The binder in this series was modelled against a ribosome-associated protein from Actinomycetes, on a surface made of short helical stretches, neighbouring loops and the chain's C-terminal tail. Arginines and lysines lend much of this surface a positive charge, while the tail mixes acidic and hydrophobic residues.

Target sequence: MAMFGRRRKESQSAGPVPVDVPIRDESIRLGQFLKLANLVDSGAEAKPVIADGLVKVNGEVDTRRGRQLHVGDVVELQGQAARVAHGDVPDNLPW

Starting minibinder, 92 residues: SNAWKIPLRNVLNKAEKQFKKFKAKLKAGKLEEAFDAKDKTVDLLTEAGKILKANSKGKLKEFDALYIEAQEKQFPVETLQEMVDFLEEVVQ

The two are predicted to dock like this:
């Protein structure tokens, strides 16, 4: 039963190119990653966008602000995308 | 000479309230409420950093280092405590 094959790939090929965002730990919470990647302006803004189903993780909607993300995971919000990467984190101060 | 510390104190008071809520909700196992309070704490500490940037480059430099470490560790309780303690000293 592979009748959904066409649907699974076309949105990914048309979607935004993810920007790599490095983390030093093995994982990061979804809500914190949205702020780290500048997909939201503050951590408090992450809660409603996640709860409203506006955030996709690896192409699937995820409504859990505490979802753990690992290196290679891709997060998408409102036409922007970021990939969790491993590496040194540059100074990314919000001031 | 120190008038800029008034808005910093006000922001710090709000951050301390949310930080206390974070710790209490975390201890009670109410994780959604704890994460909400944690995110609000970080947002308020971000506002404190903006006030330091406008008013005290020396204190900002020390706060930068605390924020970078906290962000790298995803803002665990001890890093938030260090940031709050530092700001308490600044507003003296």
């Amino acid at each position: 039963m592979a009748m959904f094959g066409r649907r699974r790939k076309e949105s990914q090929s048309a979607g935004p190119v993810p920007v790599d965002v490095p983390i030093r730990d093995e994982s990061i919470r979804l809500g914190q990653f949205l702020k780290l990647a500048n997909l939201v302006d503050s951590g408090a803004e992450a809660k409603p966008v996640i709860a409203d189903g506006l955030v996709k993780v690896n192409g699937e909607v995820d409504t859990r602000r505490g979802r753990q993300l690992h290196v290679g995971d891709v997060v998408e919000l409102q036409g922007q995308a970021a990939r969790v990467a491993h590496g040194d984190v540059p100074d990314n101060l919000p001031w | 000479s120190n008038a800029w510390k008034i808005p910093l104190r006000n922001v710090l008071n709000k951050a301390e309230k949310q930080f206390k809520k974070f710790k209490a909700k975390l201890k009670a196992g109410k994780l959604e409420e704890a994460f909400d309070a944690k995110d609000k704490t970080v947002d308020l500490l971000t506002e404190a950093g903006k006030i330091l940037k406008a008013n005290s480059k020396g204190k900002l430099k020390e706060f930068d280092a605390l924020y970078i470490e906290a962000q790298e560790k995803q803002f665990p309780v001890e890093t938030l405590q260090e940031m709050v303690d530092f700001l308490e000293e600044v507003v003296q």

All structures and effects described here came from computation, and none was measured in an experiment. Each mutant carried one substitution and was compared with the running best, initially the starting design.

## Mutant 1: Gly49 to Val

Gly49 lay in the binder's second helix, with unknown contacts because the starting design could not be placed reliably on the target. In the model, Val appeared to leave the binder worse at binding. Its placement was also uncertain, so no contact explained the decline, and Gly stayed.

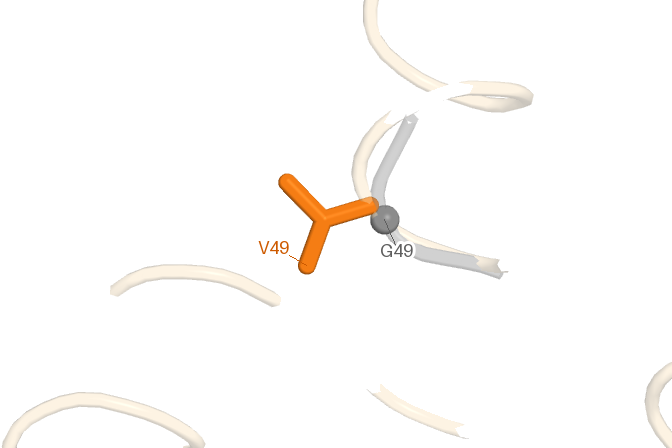
Gly49 to Val, with the old binder overlaid on the new pose: old residues are gray, new ones orange and target residues blue, though none is close enough to appear here. Throughout, dashed lines are the polar contacts of just the one model drawn; the description keeps to bonds found in a majority of the models.

## Mutant 2: Phe35 to Lys

Phe35, in the same binder helix, likewise had no assignable partners. Carrying Lys there, the binder formed a predicted interaction that roughly matched that of the running best. It still lacked a dependable pose, and the substitution was dropped.

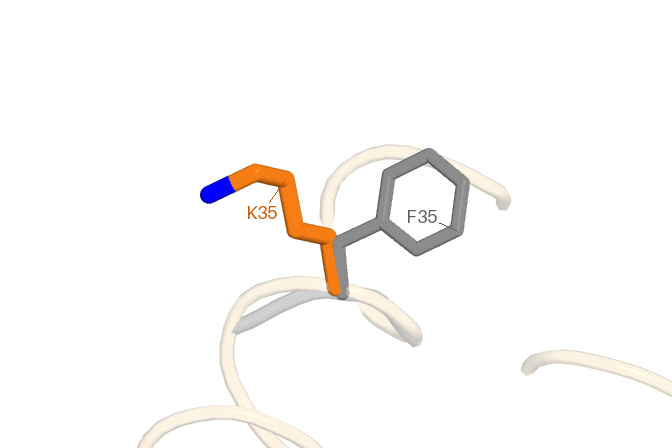
Phe35 to Lys, with the old binder overlaid on the new pose and no target residue near enough to draw.

## Mutant 3: Phe35 to Trp

The binder's Phe35, its contacts still unknown, was next replaced by Trp. With this substitution, predicted binding went up, and the mutant became the running best. Trp35 rested against target Arg29 and Gly66. Its broad indole ring probably suited the flat end of an arginine and the accessible backbone of a glycine.

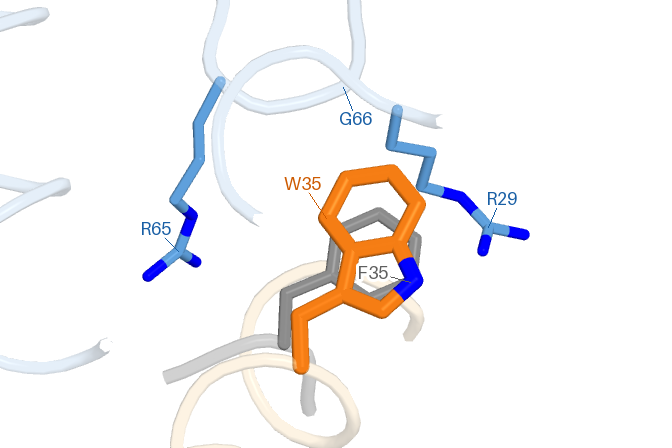
Phe35 to Trp, with target Arg29, Arg65 and Gly66.

## Mutant 4: Glu72 to Ile

Glu72, in the binder's third helix, lay against target Arg24 and Val89 and formed a salt bridge with the arginine. Introducing Ile gave no real shift in predicted binding, so Glu stayed. Ile touched both residues without the bridge, suggesting that the charge pair added little or that hydrophobic contact made up for it.

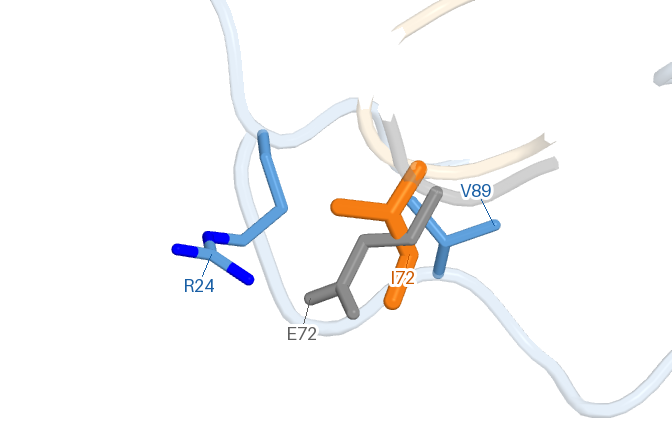
Glu72 to Ile, with target Arg24 and Val89.

## Mutant 5: Lys38 to Gln

Lys38, in the binder's second helix, only grazed target Gln32. The calculation placed the Gln mutant far above the running best, and it was carried forward. Gln38 made a hydrogen bond to target Arg29. The likely benefit was twofold: a positive charge was removed from near an arginine, and a neutral amide able to accept its hydrogen bond moved in.

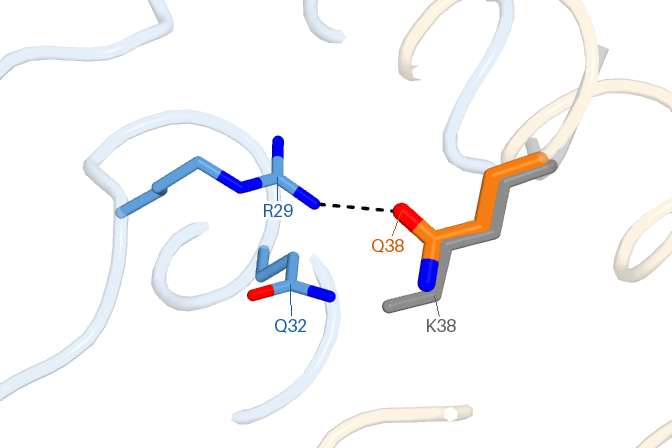
Lys38 to Gln, with target Arg29 and Gln32.

## Mutant 6: Lys40 to Ala

The binder's Lys40, also in the second helix, had no lasting contact with the target. With Ala there, the modelled association seemed to improve, giving a new running best. Ala40 had no stable partner either, so contacts did not explain the gain. Alanine's preference for helices, or less positive charge near a basic surface, may have helped.

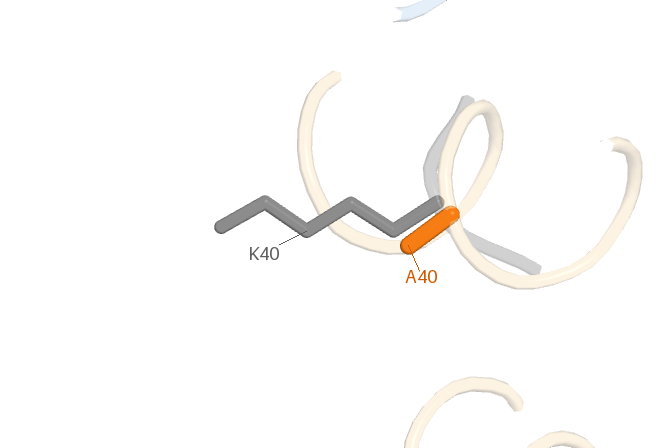
Lys40 to Ala, with no target residue near enough to draw.

## Mutant 7: Asp36 to Ser

Asp36, in the binder's second helix, sat against target Lys47 and formed salt bridges with it and Arg65. In the model, Ser appeared to make the binder worse at binding, and Asp was retained. Ser36 hydrogen-bonded to both partners, but binder Trp35 lost the contact it had by then made with target Arg65. Neutral hydrogen bonds apparently could not replace a negative charge between two basic residues.

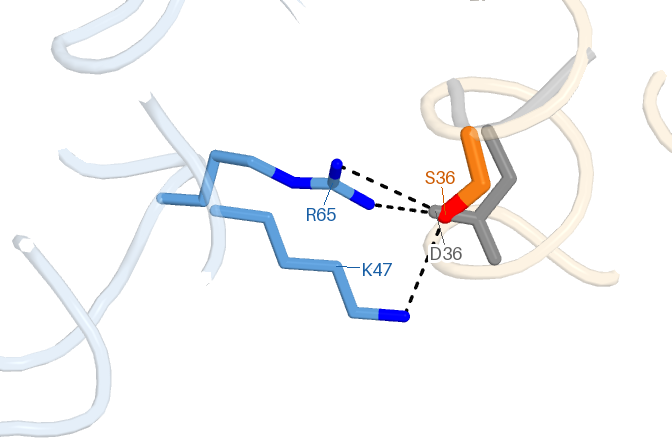
Asp36 to Ser, with target Lys47 and Arg65.

## Mutant 8: Trp35 to Leu

In the running best, Trp35 covered target Arg29, Arg65 and Gly66. Carrying Leu instead, the binder formed a weaker predicted interaction, so Trp stayed. Leu reached only Arg65. Binder Gln38 switched its hydrogen bond from target Arg29 to Gln32, while target Lys35 gained a salt bridge with binder Asp39 and lost a hydrogen bond with binder Tyr67. The smaller side chain probably covered too little of the patch.

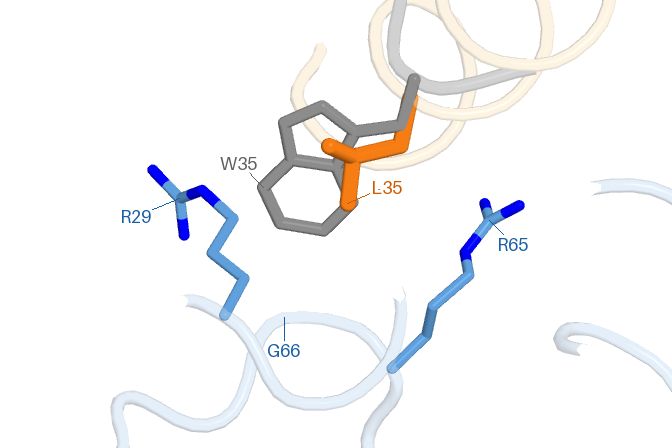
Trp35 to Leu, with target Arg29, Arg65 and Gly66.

## Mutant 9: Trp35 to Tyr

Tyr offered a different aromatic ring where binder Trp35 met target Arg29, Arg65 and Gly66. When this substitution was made, predicted binding fell steeply, and it was discarded. Tyr35 kept only the Arg29 contact. An aromatic ring alone seemed insufficient, as Phe had also suggested; the size and shape of the indole probably mattered.

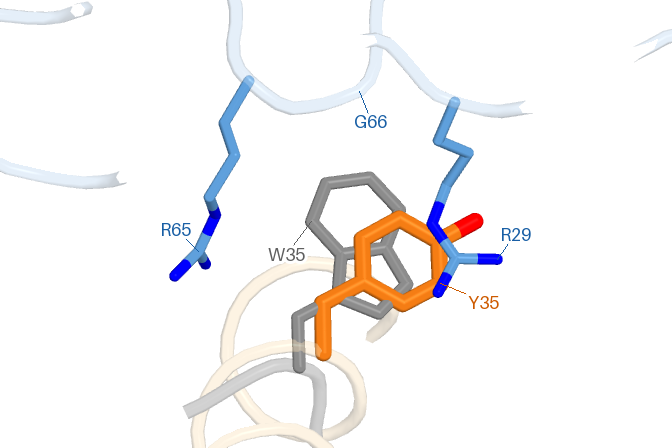
Trp35 to Tyr, with target Arg29, Arg65 and Gly66.

## Mutant 10: Glu32 to Met

Glu32, early in the binder's second helix, held target Arg65 through a salt bridge and a backbone hydrogen bond. Introducing Met brought a large decline in predicted binding, and Glu was kept. Met merely brushed Arg65, which also lost its packing with binder Trp35 and its salt bridge with binder Asp39. Glu32 may therefore have positioned the arginine for its other partners.

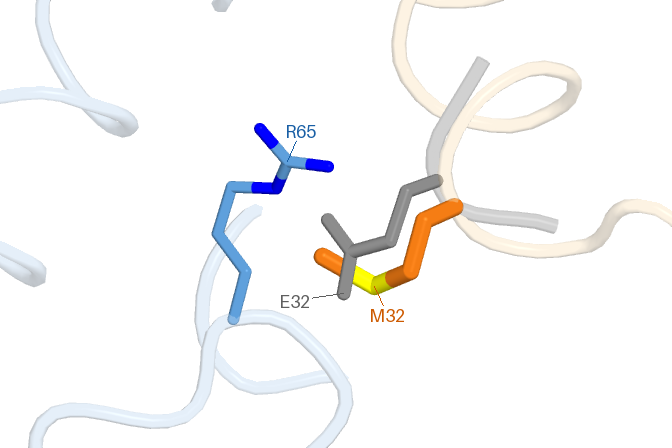
Glu32 to Met, with target Arg65.

## Mutant 11: Phe63 to Val

Phe63, in the binder's third helix, leaned on Trp95 at the target's C-terminus. The prediction put Val about level with the running best, which stood. Val63 still reached Trp95, so this contact apparently did not require a ring on the binder's side.

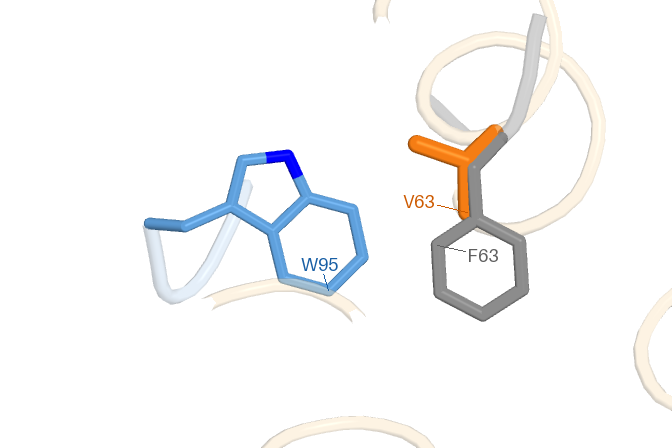
Phe63 to Val, with target Trp95.

## Mutant 12: Gln74 to Tyr

Gln74, in a binder loop, hydrogen-bonded to the backbone of target Ser27, touched Ile28 and made a backbone hydrogen bond to Gln32. With Tyr, the modelled association seemed to deteriorate sharply, and Gln stayed. Tyr74 bonded instead to the backbone of target Arg24 and lay against Asp25, Ile28 and Gln32. Binder Gln71 gained a hydrogen bond to the backbone of target Asn92, but binder Gln38 lost its bond to target Arg29. The bulky ring probably disrupted polar contacts worth more than the new ones.

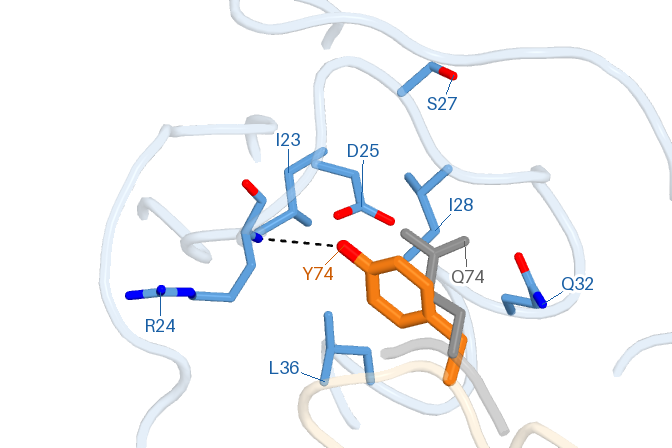
Gln74 to Tyr, with target residues including Arg24, Asp25, Ser27, Ile28 and Gln32.

## Mutant 13: Val84 to Ile

Val84, in the binder's fourth helix, made no persistent target contact. In the model, Ile appeared to leave binding no better or worse, and it was not adopted. It too lacked a regular partner, as one might expect of a conservative change outside the interface.

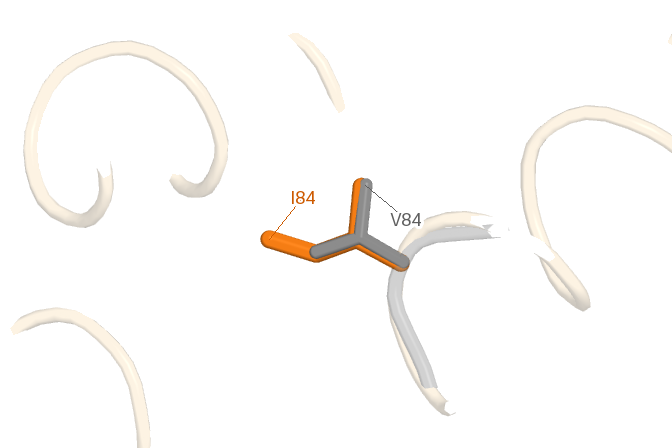
Val84 to Ile, with no target residue near enough to draw.

## Mutant 14: Phe63 to Leu

Binder Phe63, the neighbour of target Trp95, was changed to Leu. The binder then formed a predicted interaction comparable to that of the running best, and Phe remained. Leu preserved the Trp95 contact, presumably supplying enough hydrophobic surface.

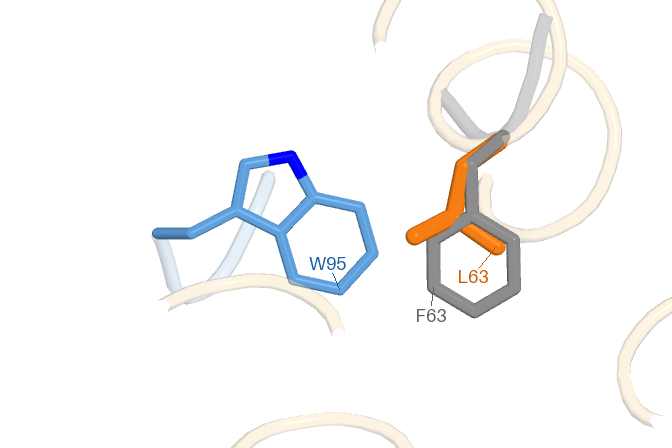
Phe63 to Leu, with target Trp95.

## Mutant 15: Phe75 to Glu

Phe75, in the binder loop after the third helix, made only glancing contact with target Gln32. When it became Glu, predicted binding stayed about the same, and the change was not kept. Glu75 found no consistent partner. Binder Asp43 and Thr46 gained a salt bridge and a hydrogen bond, respectively, with target Lys35, and binder Ile68 met target Val89. Meanwhile, binder Leu60 left target Trp95, and binder Gln74 lost its backbone bond to target Gln32. These shifts may have cancelled out.

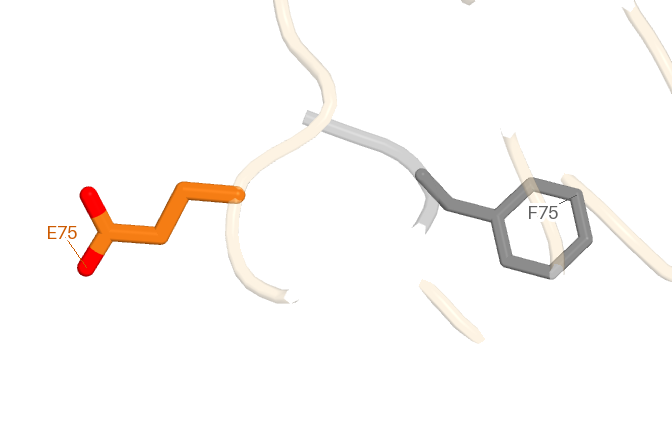
Phe75 to Glu, with the old binder overlaid on the new pose and no target residue near enough to draw.

## Mutant 16: Phe75 to Thr

Binder Phe75, which skimmed target Gln32, was then replaced by Thr. The calculation placed this mutant roughly level with the running best, so Phe stayed. Thr75 lightly touched target Arg29. Hydrogen bonds appeared from binder Gln71 to target Lys35 and from binder Glu72 to the backbone of target Arg24, and the backbone bond to target Gln32 passed from binder Gln74 to Lys73. Binder Leu60 and Gln71 parted from target Trp95 and Leu36, respectively. The side chain at position 75 seemed to matter little.

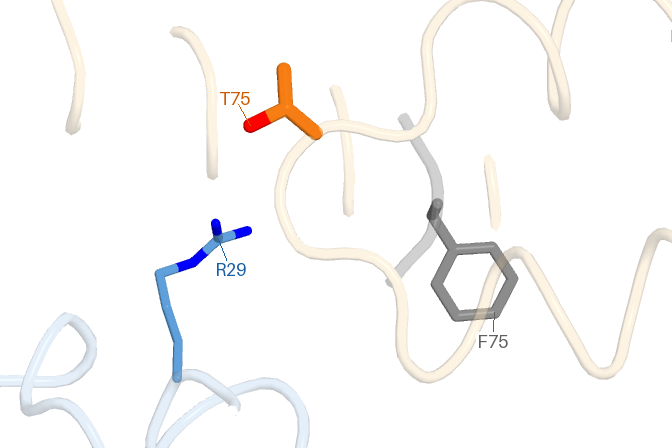
Phe75 to Thr, with target Arg29 and the old binder overlaid on the new pose.

## Mutant 17: Phe63 to Ile

Ile took the place of binder Phe63 beside target Trp95. Introducing it produced no appreciable shift in predicted binding, and the running best was unchanged. Ile63 kept the Trp95 contact, although binder Leu60 lost its own, again suggesting tolerance of different hydrophobic shapes.

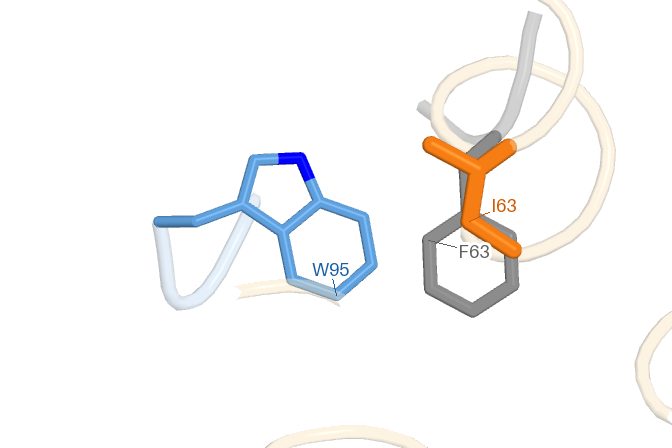
Phe63 to Ile, with target Trp95.

## The overall best design

The best design was mutant 6, which combined Phe35 to Trp, Lys38 to Gln and Lys40 to Ala. It was predicted to bind far better than the start, with a confidently modelled interface.

Final sequence: SNAWKIPLRNVLNKAEKQFKKFKAKLKAGKLEEAWDAQDATVDLLTEAGKILKANSKGKLKEFDALYIEAQEKQFPVETLQEMVDFLEEVVQ

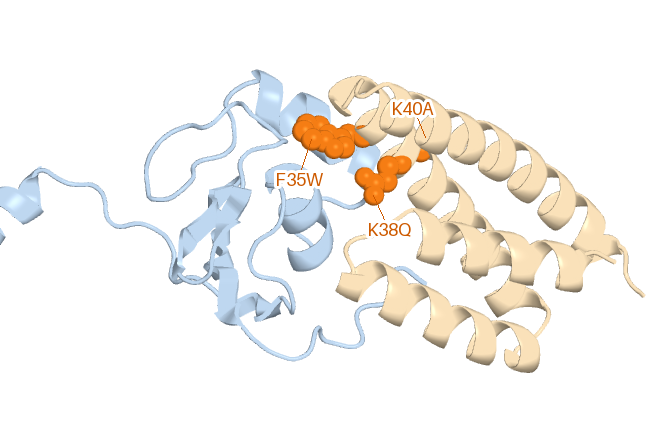
The final complex, with the target pale blue, the binder pale orange and side chains that differ from the start as orange spheres.

The predictions favored a second helix that complemented the target's basic patch. This meant Trp at binder position 35, spanning target Arg29, Arg65 and Gly66, and acidic residues at binder positions 32 and 36, pairing with target Arg65 and, for Asp36, Lys47. Gln at binder position 38 supplied a hydrogen bond to target Arg29, and Ala was preferred to Lys at binder position 40. In the binder's loop, Gln74 suited target Ser27, Ile28 and Gln32.

The binder's third helix met the target's tail, where every hydrophobic residue tried at binder position 63 served about equally. Binder Asp64, Tyr67 and Ile68 also contacted the tail but were never varied, while positions 72, 75 and 84 tolerated the changes tried. The predictions argued against Lys at binder positions 38 and 40, removing the charge at 32 or 36, shrinking Trp35, and putting a bulky ring at 74.